The target is a thermonuclease family protein from Paenibacillus.

Target sequence: MRLILIDTPEMSPEEPFGPEASTFTRKLLQGKQVTLEFDQSERDRYGRLLAYAYIGEEMVNELLLEKGLARVAVFPPDVKYEERFRDVERKARAAGIGIWSLE

Starting binder, a nanobody numbered sequentially along its chain: EVQLQASGGGLVQPGGSLRLSCAASGIDVSEYDMSWYRQAPGKQREVVATIFPGNTTFYQDSVEGRFTISRDMAKNTVYLQMNSLKPEDTAVYFCNAEDPYEPGVEYWGQGTQVTVSS

Here is the predicted structure of the unmutated complex.
């Protein structure tokens, strides 16, 4: 599964915050029921589901941006929450959180 | 040899506060994923909070806003500040260090009992 409108730092080759993003996501999802919301595309060219993921009312895609563990990455036509996500990213960047602490 | 020494547990009334400490040796707390876990009787051990090398924090939903994980690099110690304690927070609390790049490499401290009761 790939989360729409975000790009997390890589584990291999290692990028800053890659391990943090991976472990944070694992701990967040472990033992939880995850609900998926699709945009225009259901799968990418590699067959991975493209989704906004939720635990209850909390969107995982957005939470990762809030924590500075992801950047906005826009790939049309899957742009439903682009403006909302850019606002969240902007706030995290202004606060120097996660990835943005390296600027 | 890696050692994690947890302390600070006790008996407290609902609404009270406690601060847990995890003094580490053999590792640098700034380089590991440092976590507090808890286990209540008859339940599975669950993660409560994590602080990552980059200072990002993770909290379990039930404790967010009430608990704060932090660390003191000079003392090589991790803390869990627990405020607004509830009976459901009653458990044995464990400190954990996990290598962010080597799956399965982790270390556990001994537990410290937290009891929240009238």
């Amino acid at each position: 599964m790939r989360l729409i409108l975000i790009d997390t730092p890589e584990m291999s080759p290692e990028e800053p915050f890659g391990p943090e993003a991976s472990t944070f996501t694992r701990k967040l999802l472990q033992g939880k029921q995850v609900t998926l919301e699709f945009d225009q595309s259901e799968r990418d060219r590699y067959g991975r589901l493209l989704a906004y993921a939720y635990i209850g009312e909390e969107m995982v895609n957005e939470l990762l941006l809030e924590k500075g563990l992801a950047r906005v990455a826009v790939f049309p036509p899957d742009v439903k929450y682009e403006e909302r996500f850019r606002d969240v990213e902007r706030k995290a960047r202004a606060a120097g959180i996660g990835i943005w602490s390296l600027e | 040899e890696v050692q994690l020494q947890a302390s600070g547990g006790g008996l407290v009334q609902p609404g009270g506060s406690l601060r847990l400490s995890c003094a580490a040796s053999g590792i640098d707390v700034s380089e590991y994923d440092m976590s507090w876990y808890r286990q209540a009787p008859g339940k599975q051990r669950e993660v409560v909070a994590t602080i990552f090398p980059g200072n990002t924090t993770f909290y379990q939903d039930s404790v967010e806003g009430r608990f704060t994980i932090s660390r003191d690099m000079a003392k090589n110690t991790v803390y869990l500040q627990m405020n607004s304690l509830k009976p459901e927070d009653t458990a044995v609390y464990f400190c954990n260090a996990e290598d962010p790049y080597e799956p399965g490499v982790e270390y556990w401290g001994q537990g410290t009992q937290v009891t929240v009761s009238s």

All structures and binding effects described here are computed predictions, not measurements.

Engagement of the target by the p.Thr56Phe mutant is predicted to wane sharply relative to the starting nanobody, which serves as the initial template. Thr56, in CDR2, rests against target Leu69. Phenylalanine would seem a reasonable partner for leucine, yet the mutant has no reliable docked arrangement. The contacts do not explain the loss, and the mutation is not kept.

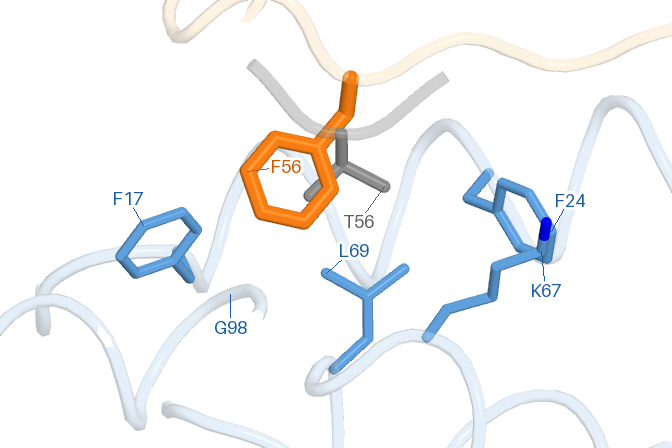
Close-up of p.Thr56Phe near target Phe17, Phe24, Lys67 and Leu69, with the old side chain gray, the new one orange and target residues blue. These views use one predicted model apiece and draw its polar contacts as dashes; a bond that most other predictions lack is treated as absent in the text.

For the p.Gly54Ser/p.Phe58Leu mutant, we would expect weaker binding than the template's. In the template's CDR2, the Gly54 backbone hydrogen-bonds to target Glu20, and Phe58 lies against target Phe24, Lys27 and Leu28. The mutant cannot be placed with confidence, so the effect cannot be traced to either mutation. Both are dropped.

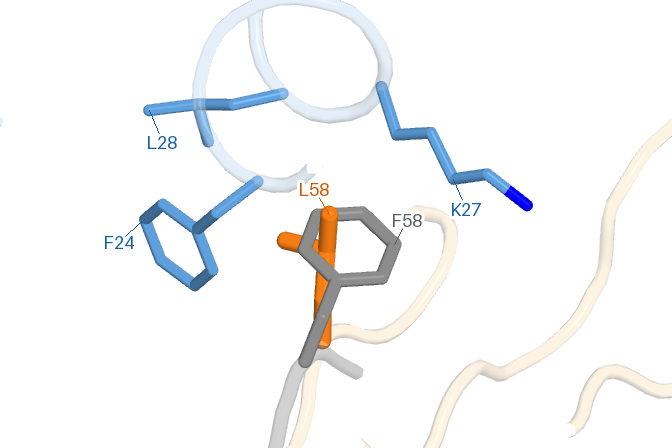
Close-up of p.Phe58Leu with target Phe24, Lys27 and Leu28.

With p.Gly54Phe, the binder is predicted to grip the target far worse. The mutation puts a large nonpolar ring where the backbone had bonded to target Glu20, and no dependable binding mode emerges. A side chain that offers this carboxylate no hydrogen bond may be a poor neighbor for it. Gly54 stays.

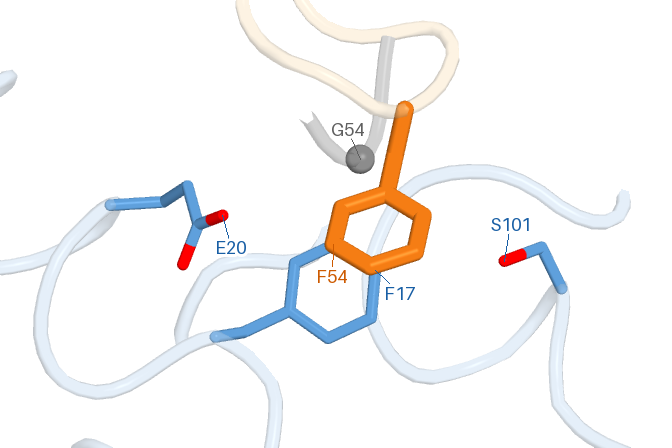
Close-up of p.Gly54Phe with target Phe17, Glu20 and Ser101.

Taken as a set, p.Val29Phe/p.Asn55Gly/p.Glu98Asp appears to disfavor binding strongly in the model. Val29 in CDR1 and Asn55 in CDR2 make no stable target contact, whereas Glu98 in CDR3 forms a salt bridge with target Arg26. Aspartate preserves that charge, and the other mutations could alter loop shape, but the mutant's placement is too uncertain to identify a cause. None is retained.

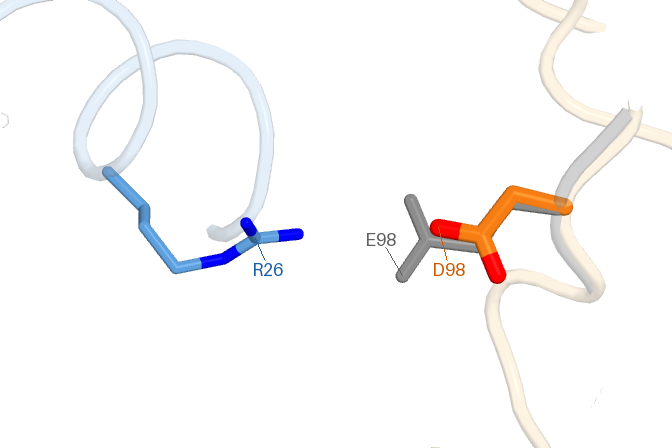
Close-up of p.Glu98Asp with target Arg26, the mutant overlaid on the template's pose.

Predicted engagement of the target intensifies with p.Gly54Asn/p.Thr56Tyr/p.Glu98Asp. Asn54 hydrogen-bonds to target Glu20, as the glycine backbone did. Tyr56 extends the Leu69 contact to target Phe17, Glu20 and Gly98, and hydrogen-bonds to the backbone of target Lys67. Asp98, though shorter than glutamate, pairs with both target Arg26 and Lys27.

Elsewhere, binder Tyr37 replaces Ser35 and Thr50 as a hydrogen-bond partner of target Lys27. Binder Asp33 bonds to target Thr23 and binder Gln44 to the target Gly31 backbone, while binder Phe52 loses touch with target Phe24. Broader packing and the added charge pairing plausibly contribute, although no single mutation can be credited. This mutant becomes the template.

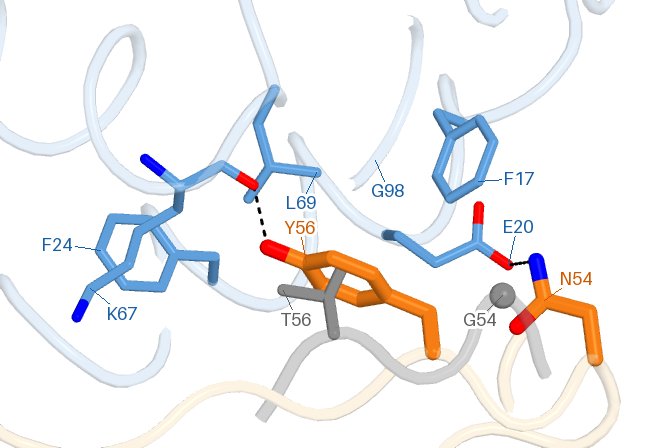
Close-up of p.Thr56Tyr and p.Gly54Asn with target Phe17, Glu20, Phe24, Lys67 and Leu69.

For the p.Phe58Val mutant, we would expect stronger binding than the template's. Phe58 now leans only on target Phe24, and valine preserves that contact. Binder Asp33 and Tyr37 gain packing against target Thr23 and Lys27, respectively, and the backbone of binder Arg45 bonds to target Lys32, although Tyr56 loses its contact with target Glu20. The smaller side chain may let the surrounding surface settle closer. Val58 is carried forward.

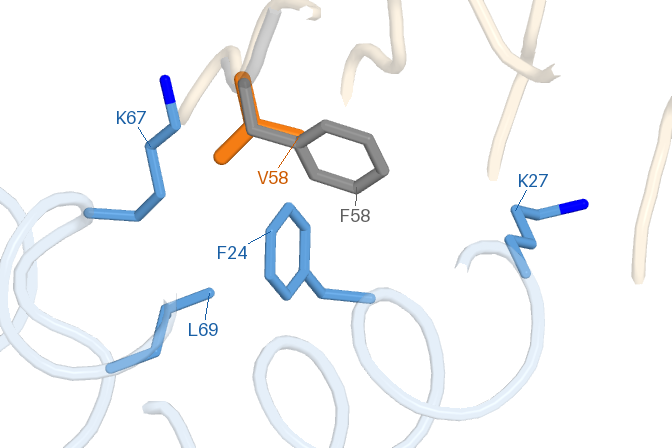
Close-up of p.Phe58Val with target Phe24, Lys27, Lys67 and Leu69.

With p.Thr50Asp/p.Phe52Met, the binder's modelled grip is much worse. In CDR2, Thr50 only grazes target Lys27, while Phe52 covers target Glu20 and Thr23. Aspartate could in principle pair with the lysine, but no convincing complex results. Losing the flat ring against the target helix or placing a charge within the interface could each be responsible. The template is unchanged.

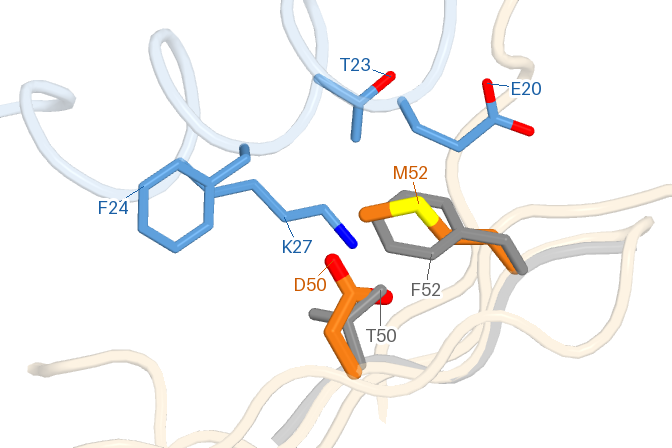
Close-up of p.Phe52Met and p.Thr50Asp with target Glu20, Thr23, Phe24 and Lys27.

Taken together, p.Asp33Asn/p.Tyr56Phe appears to favor binding in the prediction. Asn33, in CDR1, keeps the hydrogen bond to target Thr23 without the charge, but no longer packs against it. Phe56 gives up tyrosine's bond to the target Lys67 backbone and its contact with Ile97, retains Phe17, Leu69 and Gly98, and reaches Glu20. Binder Val58 and Pro103 gain contacts with target Lys67 and Arg26, respectively, while Asp98 loses packing against target Lys27 but keeps its salt bridges.

The two contributions cannot be separated, but the tyrosine hydroxyl seems dispensable. Phe56 was strongly unfavorable in the starting nanobody, so its effect evidently depends on the other residues present. Both mutations enter the template.

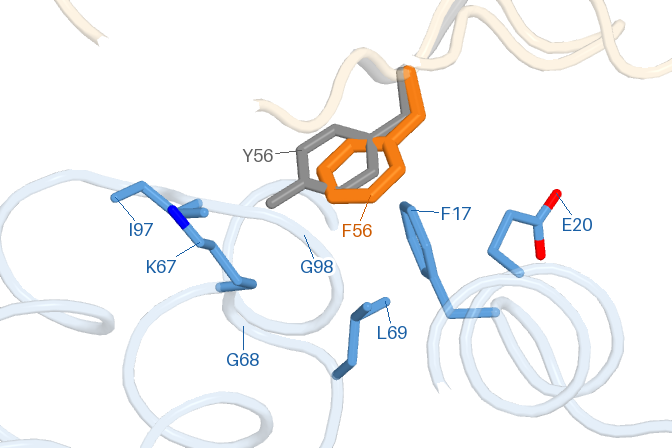
Close-up of p.Tyr56Phe with target Phe17, Glu20, Lys67, Leu69, Ile97 and Gly98.

Engagement of the target by the p.Asp28Ile/p.Thr57Ile/p.Val58Leu mutant is predicted to wane. Positions 28 in CDR1 and 57 in CDR2 have no lasting target contact before or after mutation. Leu58 keeps valine's contacts with target Phe24 and Lys67 and adds Leu69, so the contacts alone do not account for the decline. The two isoleucines may act through loop shape, or leucine may fit less well. The set is discarded.

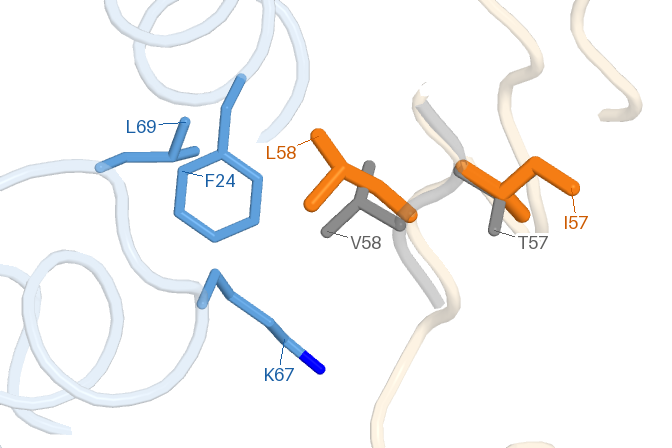
Close-up of p.Val58Leu and p.Thr57Ile with target Phe24, Lys67 and Leu69.

For the p.Asn54Leu mutant, we would expect far weaker binding than the template's. Leucine is similar in size to asparagine but has no amide to hydrogen-bond with target Glu20, and it makes no consistent target contact. The nanobody shifts, and Pro103 separates from target Arg26. This single mutation suggests that the bond to Glu20 helps hold the binder in register. Asn54 is retained.

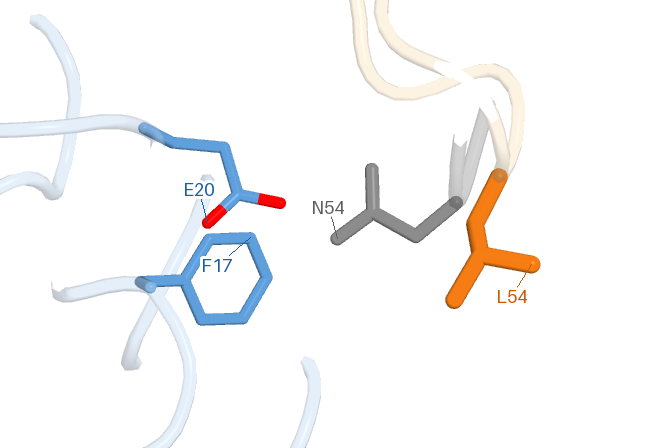
Close-up of p.Asn54Leu with target Phe17 and Glu20.

With p.Phe52Tyr/p.Asn54His/p.Asp98Lys, the binder is expected to hold the target far less well. The mutations add a hydroxyl to the ring lying on target Glu20 and Thr23, replace the amide bonded to Glu20, and reverse the charge facing target Arg26 and Lys27. The model finds no trustworthy orientation. Repulsion of Lys98 by the two basic residues is a likely factor, though it is not isolated, and all three mutations are dropped.

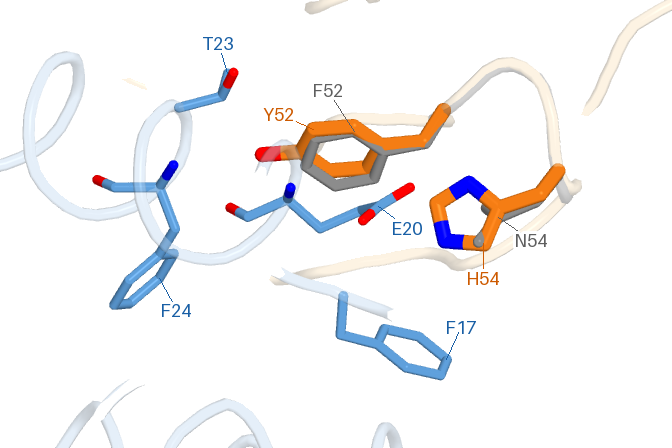
Close-up of p.Phe52Tyr and p.Asn54His with target Phe17, Glu20, Thr23 and Phe24, the mutant overlaid on the template's pose.

In combination, p.Asp98Tyr/p.Tyr101Phe appears to weaken predicted binding greatly. Tyr98 cannot form aspartate's salt bridges with target Arg26 and Lys27. Tyr101, also in CDR3, sits against target Pro19 and hydrogen-bonds to target Glu14, and phenylalanine lacks its hydroxyl. The docking becomes uncertain, and either loss of polar contact could be the cause. Neither mutation is kept.

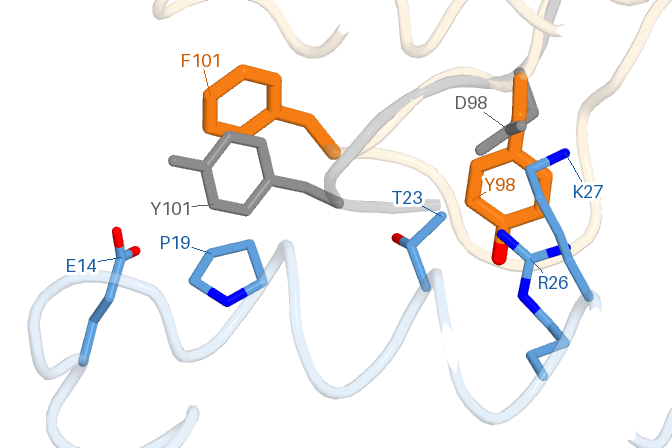
Close-up of p.Tyr101Phe and p.Asp98Tyr with target Glu14, Pro19, Thr23, Arg26 and Lys27, the mutant overlaid on the template's pose.

Computed engagement of the target falls steeply with p.Asp98Asn. Asparagine nearly matches aspartate in shape but is neutral, so it cannot form salt bridges with target Arg26 and Lys27, and the complex is no longer well defined. Because this is the only mutation, it points to the negative charge itself as important. Asp98 remains.

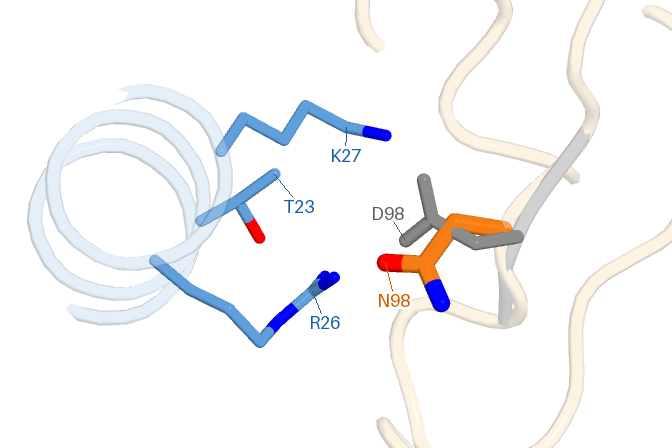
Close-up of p.Asp98Asn with target Thr23, Arg26 and Lys27, the mutant overlaid on the template's pose.

For the p.Thr50Tyr/p.Phe52Asp/p.Asn96Thr mutant, we would expect much weaker binding than the template's. Tyr50 adds bulk where threonine just brushes target Lys27. Asp52 replaces the ring on target Glu20 and Thr23 with a charge that Glu20 could repel. Thr96, in CDR3, shortens a side chain that hydrogen-bonds to target Lys27. No reliable pose is available to distinguish these possible causes, and the template stands.

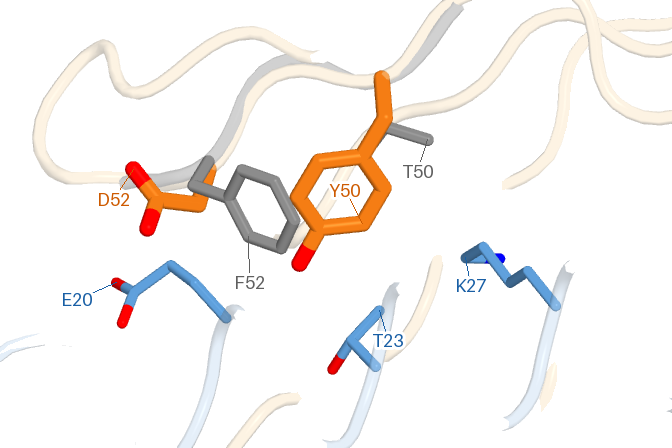
Close-up of p.Thr50Tyr and p.Phe52Asp with target Glu20, Thr23 and Lys27, the mutant overlaid on the template's pose.

With p.Phe52Tyr/p.Tyr101His/p.Pro103Arg, the predicted grip on the target is far worse. Tyr52 again adds a hydroxyl near target Glu20 and Thr23, and His101 offers a shorter side chain to target Glu14 and Pro19. Arg103 puts a positive charge where the CDR3 proline rests on target Arg26. Repulsion or a looser loop is plausible, but the mutant does not dock convincingly and the cause stays unresolved. These mutations are set aside.

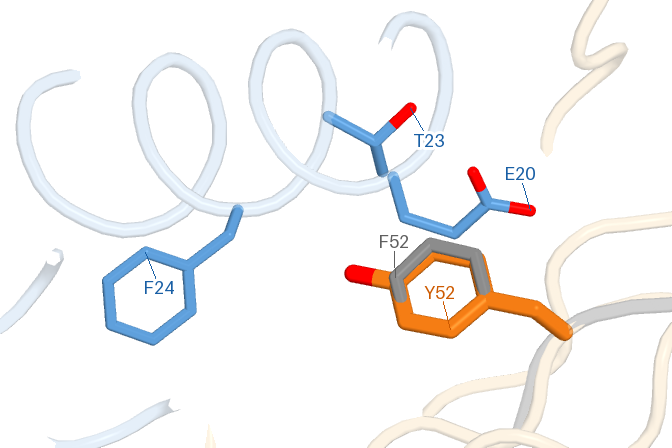
Close-up of p.Phe52Tyr with target Glu20, Thr23 and Phe24, the mutant overlaid on the template's pose.

Taken on its own, p.Ser35Pro appears to disfavor binding strongly in the model. Ser35, at the end of CDR1, scarcely reaches target Lys27, whereas proline packs against it. Binder Asp98 also gains packing on that lysine, Glu106 forms a salt bridge with it, and Asn33 packs against target Thr23. However, binder Asn96 loses its hydrogen bond to Lys27 and Pro103 leaves target Arg26. Those losses, or backbone strain from proline, may outweigh the new contacts. Ser35 is retained.

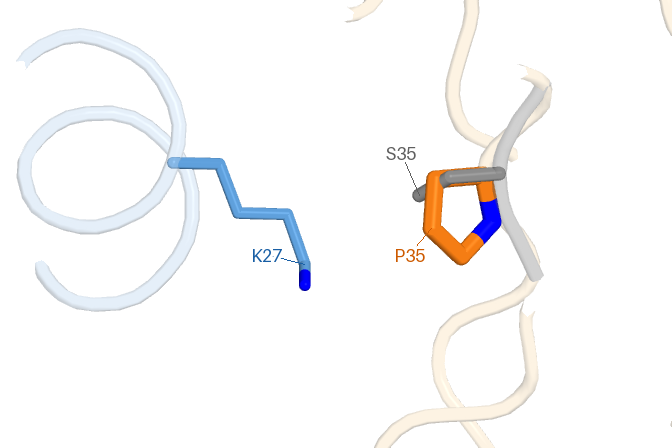
Close-up of p.Ser35Pro with target Lys27.

The best design overall is p.Asp33Asn/p.Gly54Asn/p.Thr56Phe/p.Phe58Val/p.Glu98Asp relative to the start. It has a confidently modelled interface and is predicted to bind far better than the starting nanobody.

Final sequence: EVQLQASGGGLVQPGGSLRLSCAASGIDVSEYNMSWYRQAPGKQREVVATIFPNNFTVYQDSVEGRFTISRDMAKNTVYLQMNSLKPEDTAVYFCNADDPYEPGVEYWGQGTQVTVSS

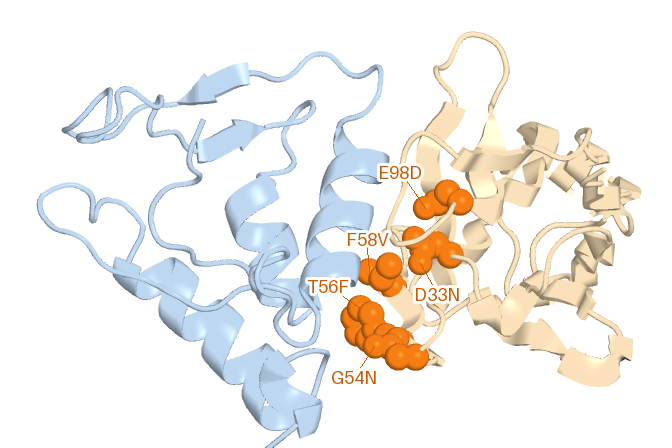
The whole final complex, with the target pale blue, the binder pale orange and side chains that differ from the start as orange spheres.

The predictions favor a binder that matches the charges along the target helix bearing Glu20 to Lys27. Position 98 calls for an acid facing target Arg26 and Lys27, with Tyr37 and Asn96 also hydrogen-bonding to the lysine. Position 54 suits asparagine as a donor to target Glu20, and Asn33 bonds to target Thr23. The favored packing uses an aromatic ring at 56 against target Phe17 and Leu69, provided its neighbors suit it, and a compact valine at 58 against target Phe24.

Binder Phe52, Tyr101 and Pro103 are best preserved, although they were replaced only in combination with other mutations. Framework residues also take part: Gln44 and Arg45 reach target Gly31 and Lys32, and Asp61 and Glu64 pair with target Lys67 despite nearby target acids. The predictions argue against a neutral or positive residue at 98, a large nonpolar side chain at 54 and proline at 35, and they do not consistently reward additional contacts.